# Designing a minibinder for a Flavobacterium GNAT acetyltransferase

The target is an acetyltransferase (GNAT) family protein from Flavobacterium.

Target sequence: MPVIAKFIVANEENAYKVSEMANTYYTTSKQKDTEKENTVSAFLNKANSFTTEWLMTFDVTGEDEDRVEEPLALLVLISANLPKEAEGGKPLYIERTIPSVNDEANQKLLNRAFEIAAQRKHDVVWAEVKPADTAMANFYKELGFRESGKRDEALLFKKAL

Starting binder sequence: SAFERNLEGIKDAFEKKLREFIEEFADDETELYKYVKKEMKKYLKFLKDLLKLARAGKIPEEDEEKVMKEVDERQKKVYKLYVKFMKEAEKR

Structure prediction before any mutation:
Amino acid sequence: MPVIAKFIVANEENAYKVSEMANTYYTTSKQKDTEKENTVSAFLNKANSFTTEWLMTFDVTGEDEDRVEEPLALLVLISANLPKEAEGGKPLYIERTIPSVNDEANQKLLNRAFEIAAQRKHDVVWAEVKPADTAMANFYKELGFRESGKRDEALLFKKAL
Amino acid sequence: SAFERNLEGIKDAFEKKLREFIEEFADDETELYKYVKKEMKKYLKFLKDLLKLARAGKIPEEDEEKVMKEVDERQKKVYKLYVKFMKEAEKR
């Protein structure tokens, strides 16, 4: 079945979906200490702008009136008010990725983010990763990111474009 | 400067969203669409004018925080209108 990637609007309905995805991922990956960052309110407060964008992959089944789009993976892009450590001429920042067990969905998500970065003429993409999330760190490394900094409790990965 | 790069990032992200909004709803003739588009265009003009001043060195460093707060407040207002419209459009 096809996997698609698209921006979703940061409204309450979508924040519910994103919160459930995050809680599921961080619970199963034993990162439960992030629980306060994964509430509906927390997501809405961070996304209440045009410069914080939600990119999501979906598994699409059915057609027309039977079409169902099941959320798979999420990526949060930030294009302004970046941490000072995210250096570059025109940096783009991945605040976090909530992966799916569906590897295709994760790959399409990041590839779409790179397409967006190219369209907007960004020279570098940064990604923030919790130190405990070694799977996400390895995923970024496979996609050409390199560990290039730290801020507070996070590792910063960098991919030059 | 970091202030100028930040302001440019805000302007570029918003301009792309406005272009996509206009393209997606090119055939929409509702008053709500016209109002939201008008408010979004006003915000874009505000951002462009500010970026021009920043590039010319005409925004004192001590004013940068106040300017960014104004940018954020205006963005929040326009964003709420945009989200409201998008929700109504889905019902159509």
């Amino acid at each position: 079945m096809p996997v698609i990637a698209k921006f979703i609007v940061a409204n309450e309905e979508n924040a519910y979906k994103v919160s459930e995805m995050a809680n599921t991922y961080y619970t199963t990956s034993k990162q439960k200490d992030t629980e306060k960052e994964n509430t509906v309110s927390a997501f809405l407060n961070k996304a209440n702008s045009f410069t914080t964008e939600w990119l999501m992959t979906f598994d699409v089944t059915g057609e027309d009136e039977d079409r169902v789009e099941e959320p798979l993976a999420l990526l949060v892009l930030i294009s302004a008010n970046l941490p000072k450590e995210a250096e570059g001429g025109k940096p783009l920042y991945i605040e976090r990725t909530i992966p799916s067990v569906n590897d295709e969905a994760n790959q399409k998500l990041l590839n779409r983010a790179f397409e967006i970065a190219a369209q907007r003429k960004h020279d570098v993409v940064w990604a923030e990763v919790k130190p405990a999330d070694t799977a996400m760190a390895n995923f970024y490394k496979e996609l050409g990111f390199r560990e290039s900094g730290k801020r507070d409790e996070a590792l910063l990965f960098k991919k030059a474009l | 400067s970091a202030f100028e790069r930040n302001l440019e990032g805000i302007k570029d992200a918003f301009e792309k969203k406005l272009r996509e909004f206009i393209e997606e709803f090119a055939d929409d003739e509702t008053e709500l669409y016209k109002y939201v588009k008008k408010e979004m265009k006003k915000y874009l003009k505000f951002l462009k004018d500010l970026l021009k001043l920043a590039r010319a060195g005409k925004i004192p460093e001590e004013d940068e925080e106040k300017v960014m707060k104004e940018v954020d407040e205006r963005q929040k207002k326009v964003y709420k209108l945009y989200v409201k419209f998008m929700k109504e459009a889905e019902k159509r």

All structures and binding effects here are model predictions, and experiments might show something different.

## Gly9Phe

Gly9Phe is predicted to stabilize the complex greatly. Gly9, in the binder's first helix, only grazes target Thr51, Ser79 and Ala80, whereas the phenylalanine ring rests against Ala80, Lys90 and Pro91. It probably fills space between these loop residues, burying nonpolar surface that glycine cannot reach. Nearby, binder Arg5 gains a hydrogen bond to the backbone of target Gly88, while binder Asp12 loses its salt bridge to target Lys90. This variant becomes the working design.

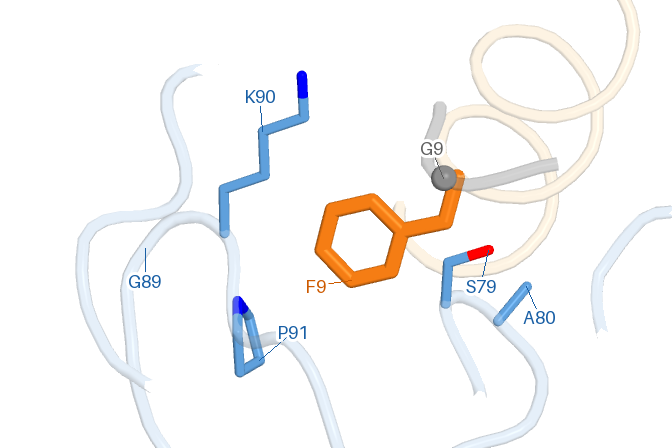
Gly9Phe near target Ala80, Lys90 and Pro91, with the old side chain gray, the new one orange and target residues blue. These views use one predicted model apiece and draw its polar contacts as dashes; the description keeps to bonds found in a majority of the models.

## Phe9Gln

The calculation disfavors Phe9Gln. Glutamine still touches target Ala80 but loses Lys90 and Pro91. A flexible, polar side chain seems a poor substitute for a broad ring here, so Phe9 stays.

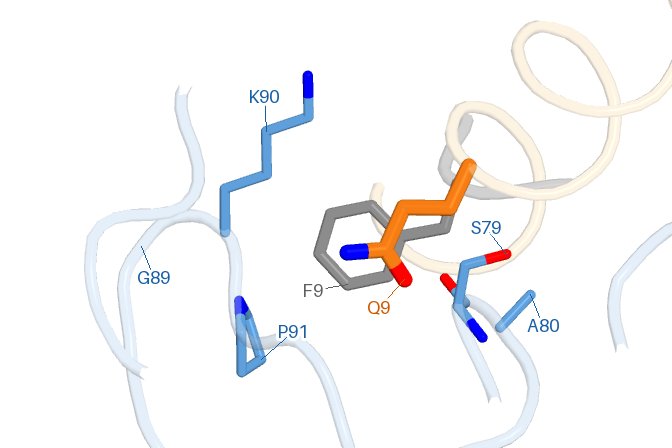
Phe9Gln beside target Ala80, Lys90 and Pro91.

## Phe14Ala + Tyr79Phe

Phe14Ala + Tyr79Phe is expected to give a stronger binder. In the first helix, Ala14 gives up the old ring's contact with target Phe50, which binder Tyr43 now touches. In the third helix, Phe79 still lies along target Asn48, Ser49 and Phe50 but, lacking a hydroxyl, loses a hydrogen bond to the backbone of target Ala47.

Binder Ala13 also gains contact with target Thr51, and binder Lys16 forms a salt bridge with target Glu53. The helices may settle better around Phe50, though this variant alone cannot say which mutation matters. Both enter the working design.

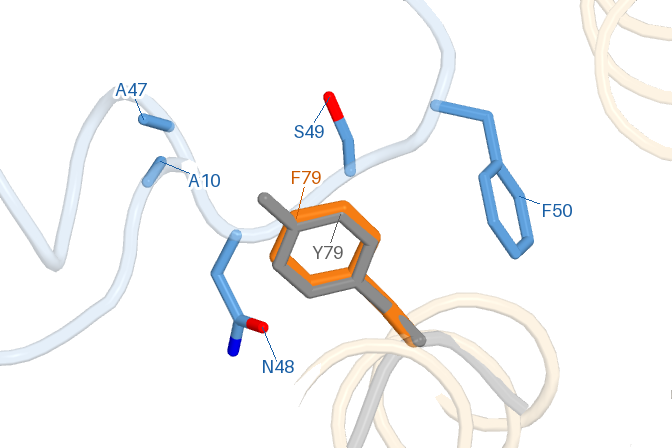
Tyr79Phe with target Ala47, Asn48, Ser49 and Phe50.

## Phe79Tyr

Restoring tyrosine with Phe79Tyr leaves predicted stability about the same. Either ring covers target Asn48, Ser49 and Phe50, and tyrosine also reaches target Ala10. Since the hydroxyl makes little difference, Phe14Ala is the likelier source of the previous gain. The working design keeps Phe79.

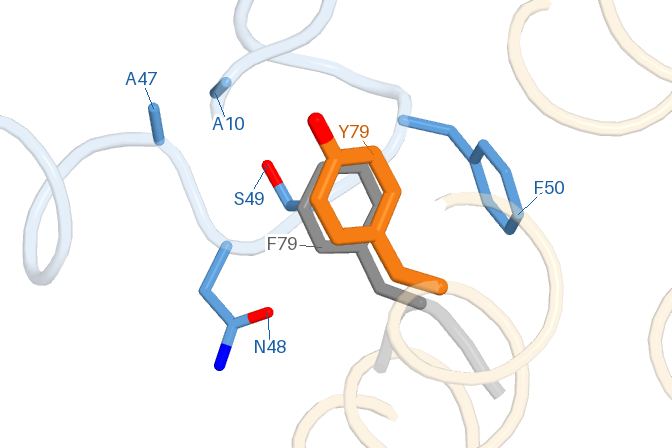
Phe79Tyr with target Ala10, Asn48, Ser49 and Phe50.

## Asn6Arg

Asn6Arg is strongly disfavored by the calculation. Asn6, in the first helix, sits against target Asn81 and hydrogen bonds to both its backbone and its side chain. With arginine, the binder cannot be placed reliably, so there are no new contacts to interpret. A short amide can donate and accept hydrogen bonds at close range, which the long, charged arginine presumably cannot reproduce. Asn6 stays.

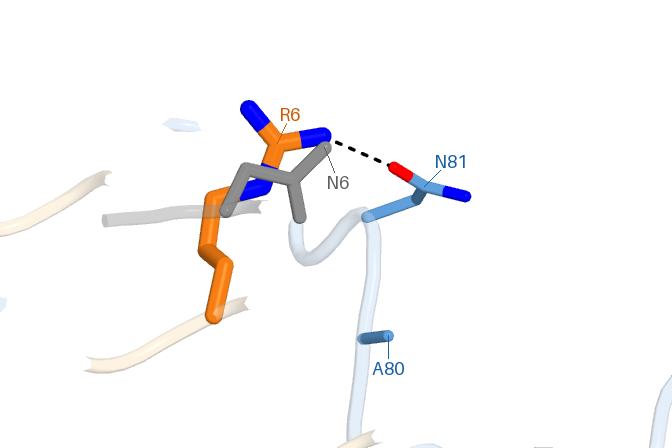
Asn6Arg near target Ala80 and Asn81.

## Lys16Asp

Lys16Asp is predicted to stabilize the complex. Lys16, in the first helix, pairs with target Glu53 but also brings positive charge close to target Arg120. Aspartate keeps contact with Arg120 and forms a salt bridge with target Lys90 instead. Relief of repulsion is a plausible reason for the gain, and binder Phe9 also extends its contacts to target Leu82 and Gly89. Asp16 joins the working design.

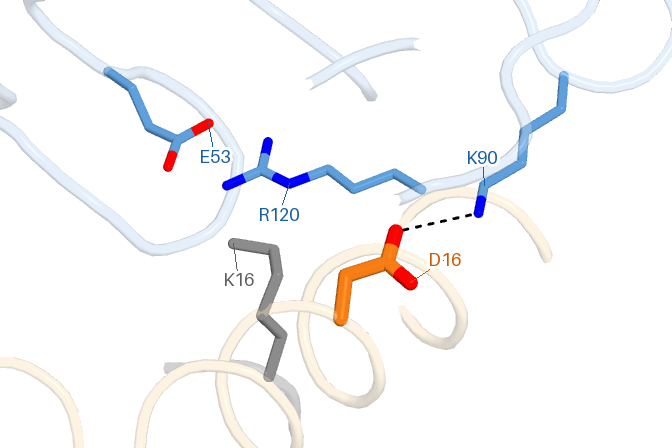
Lys16Asp among target Glu53, Lys90 and Arg120.

## Ala13Leu

The calculation has no clear preference for Ala13Leu. Alanine, in the first helix, touches target Thr51, and leucine adds Phe50 and Ser79. Binder Asn6, however, loses its close fit against target Asn81, which may offset the added burial. Ala13 is retained.

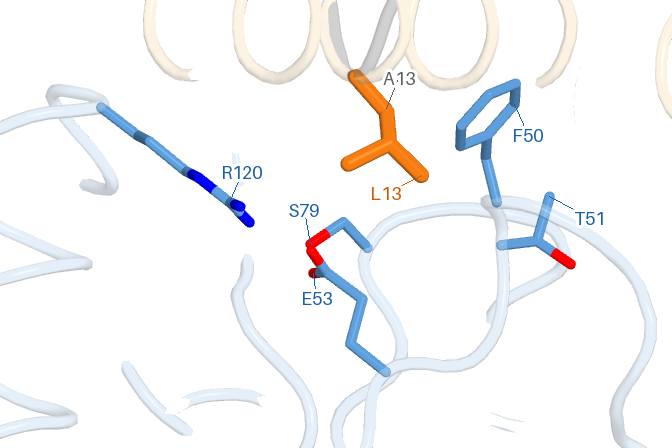
Ala13Leu near target Phe50, Thr51 and Ser79.

## Arg19Leu

With Arg19Leu, expected binding hardly changes. Arg19, in the first helix, only brushes target Gln119 and Arg120, and leucine makes no lasting contact. The position appears peripheral, and the mutation is not kept.

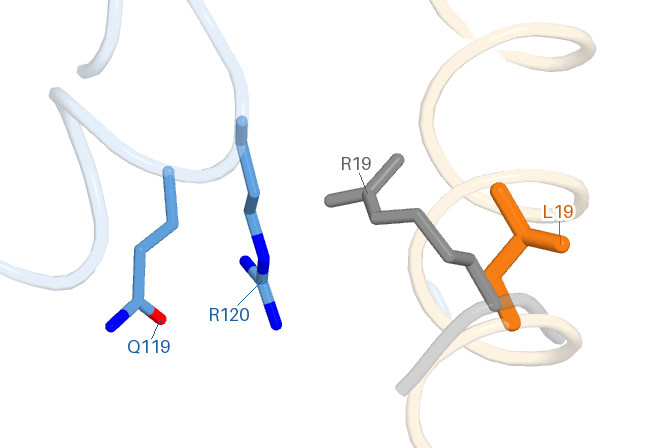
Arg19Leu near target Gln119 and Arg120.

## Asp16Tyr + Phe79Tyr

Asp16Tyr + Phe79Tyr is predicted to bind about as well as the working design. Tyr16 replaces the salt bridge to target Lys90 with a hydrogen bond and also bonds to the backbone of target Arg120, while binder Asp12 takes up a salt bridge with Lys90. Tyr79 adds a hydrogen bond to the backbone of target Ala10.

Because Phe79Tyr was neutral alone, position 16 seems not to require a negative charge. Avoiding a positive one may matter more. Neither mutation is carried forward.

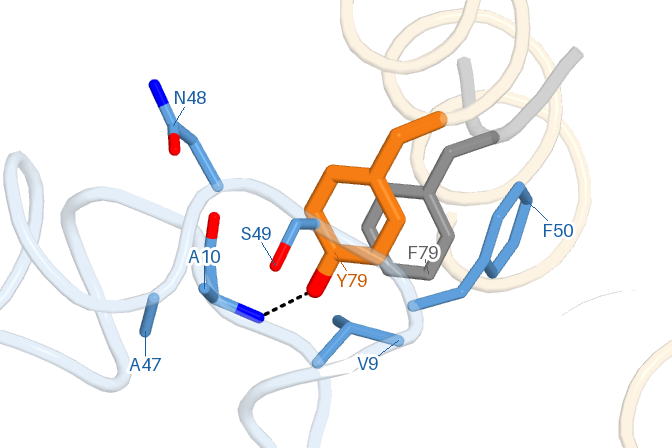
Phe79Tyr, from the double variant, with target Ala10, Asn48, Ser49 and Phe50.

## Arg5Val

Arg5Val is neither favored nor disfavored by the calculation. Arg5, early in the first helix, hydrogen bonds to the backbones of target Ala86 and Gly88, and valine loses this contact. Bonds to an exposed loop compete with water, which may explain their small net worth. Arg5 remains.

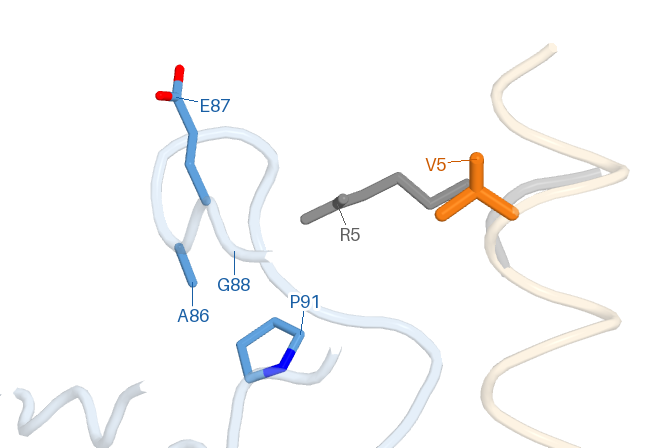
Arg5Val beside target Ala86, Glu87 and Gly88.

## Arg19Thr

Predicted stability is essentially unchanged by Arg19Thr. Like leucine, the small polar threonine does not engage the target, and the faint contact with target Gln119 and Arg120 again appears dispensable. Arg19 stays.

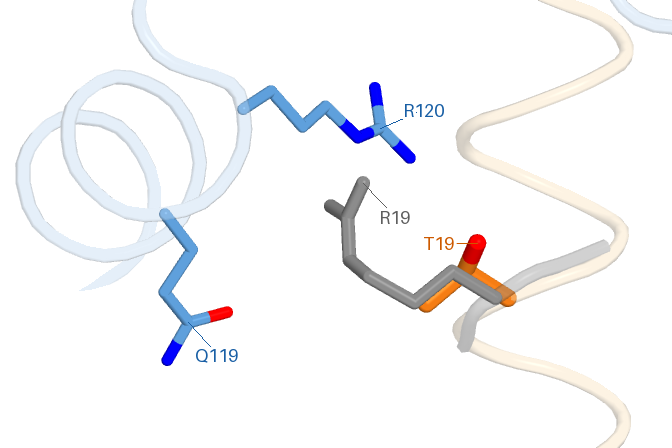
Arg19Thr near target Gln119 and Arg120.

## Lys17Ala

Lys17Ala is expected to be neither a stronger nor a weaker binder. Lys17, in the first helix, touches target Phe50 and forms a salt bridge with Glu53, but also lies near the positive Arg120. Alanine keeps only the Phe50 contact. An attraction and a repulsion disappear together and may roughly cancel. The working design keeps Lys17.

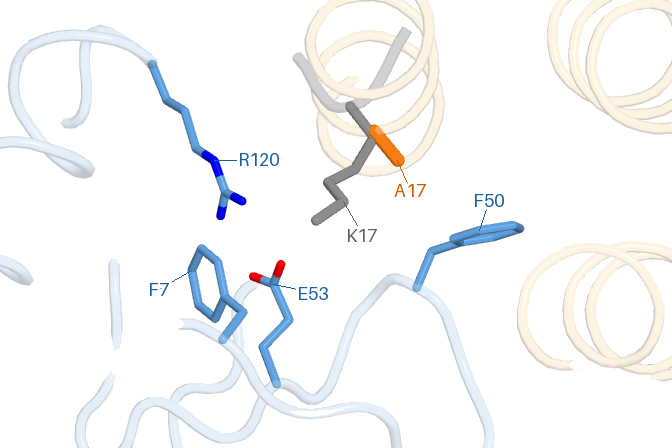
Lys17Ala among target Phe50, Glu53 and Arg120.

## Lys17Leu

Lys17Leu likewise has little predicted effect. Leucine loses the same charge interactions and touches only target Phe50, so extra nonpolar bulk seems to add nothing over alanine. It is not adopted.

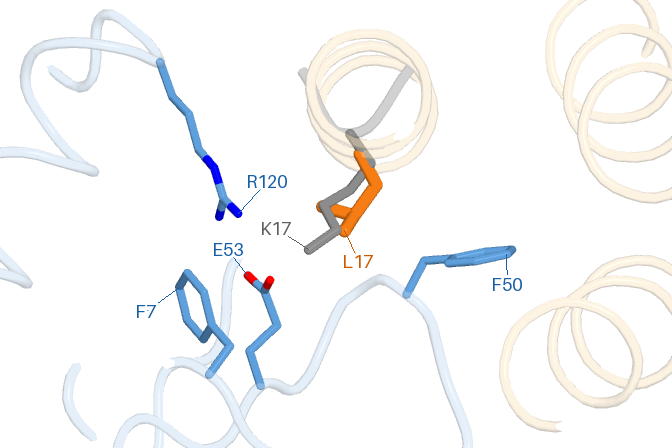
Lys17Leu among target Phe50, Glu53 and Arg120.

## Phe79His

The calculation treats Phe79His as roughly neutral. Histidine keeps the contacts with target Asn48, Ser49 and Phe50 and adds hydrogen bonds to the backbone and side chain of Asn48. Phenylalanine, tyrosine and histidine fare alike, suggesting that a flat ring along this loop matters more than its polar groups. Phe79 is retained.

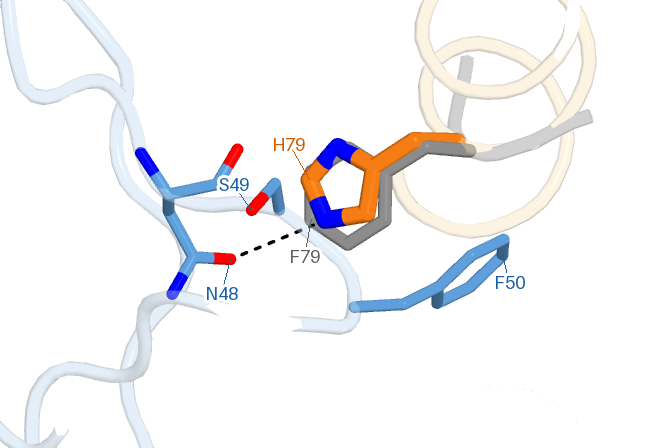
Phe79His against target Asn48, Ser49 and Phe50.

## Lys17Tyr

Expected binding stays level with Lys17Tyr. Tyrosine touches target Phe50 and Glu53, replacing the salt bridge with a hydrogen bond. Elsewhere, binder Phe9 loses contact with target Gly89, binder Ala13 with target Thr51, and binder Gln75 no longer bonds to the backbone of target Phe50. The ring seems to be accommodated by small shifts without net benefit, and Lys17 stays.

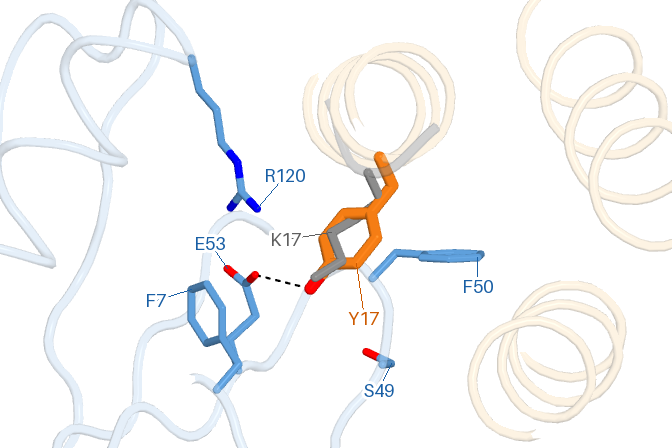
Lys17Tyr near target Phe50, Glu53 and Arg120.

## Asp12Glu

Asp12Glu makes no appreciable difference to predicted stability. Both acids rest against target Lys90 from the first helix, and the longer one finds no new partner. The working design keeps Asp12.

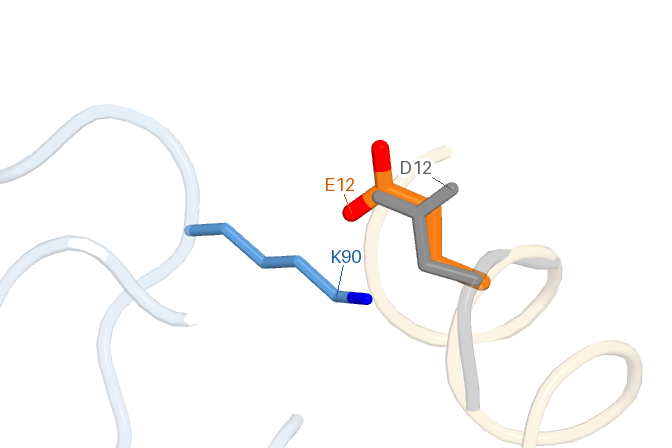
Asp12Glu beside target Lys90.

## Phe9Tyr

Phe9Tyr is expected to bind much like the working design. The ring keeps target Ala80, Leu82 and Pro91, loses Gly89, and hydrogen bonds to the backbone of Gly88, a bond that binder Arg5 gives up. Set against glycine and glutamine, this suggests that the aromatic ring is the useful feature. Phe9 remains.

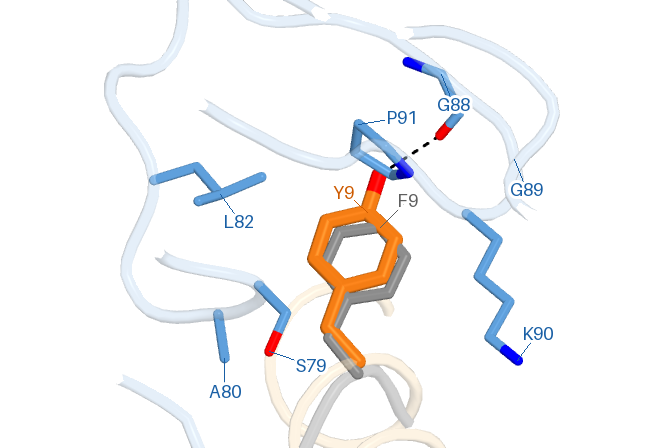
Phe9Tyr among target Ala80, Leu82, Gly88 and Pro91.

## Glu20Val

Glu20Val is predicted to destabilize the complex. Glu20, in the first helix, forms a salt bridge with target Arg120, while valine has no lasting target contact. Losing this charge pair is the likely cause, although valine is also a poorer helix former. Glu20 stays.

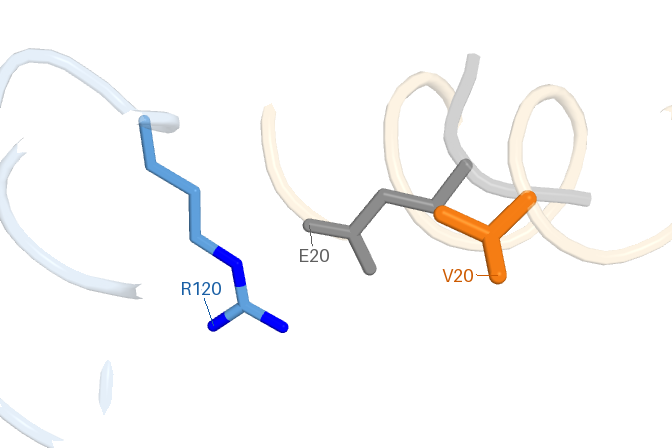
Glu20Val beside target Arg120.

## The final design

The best design combines Gly9Phe + Phe14Ala + Lys16Asp + Tyr79Phe. It is expected to be a much stronger binder than the starting design, and its interface is predicted with confidence.

Final binder sequence: SAFERNLEFIKDAAEDKLREFIEEFADDETELYKYVKKEMKKYLKFLKDLLKLARAGKIPEEDEEKVMKEVDERQKKVFKLYVKFMKEAEKR

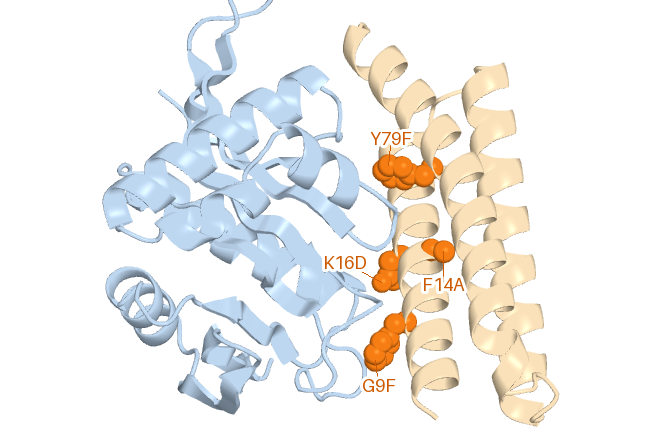
The final complex, with the target pale blue, the binder pale orange and side chains that differ from the start shown as orange spheres.

## What this target wants from a binder

The predictions favor an aromatic ring at binder position 9, against target Ala80, Leu82 and Pro91, and asparagine at position 6 to hydrogen bond with target Asn81. Near target Lys90 and Arg120, they favor glutamate at binder position 20 and aspartate, or apparently tyrosine, at 16.

Target Phe50 is surrounded by binder Met40, Tyr43, Gln75, Val78 and Tyr82, which were not varied, and by position 79, where every ring tried does similarly. A small residue at binder position 14 appears preferable to phenylalanine. Binder positions 5, 12, 13, 17 and 19 tolerate the substitutions tried, and added contacts alone bring no predicted gain there.

The predictions argue against glycine or glutamine at binder position 9, arginine at 6, lysine at 16, and trading the acid at 20 for valine.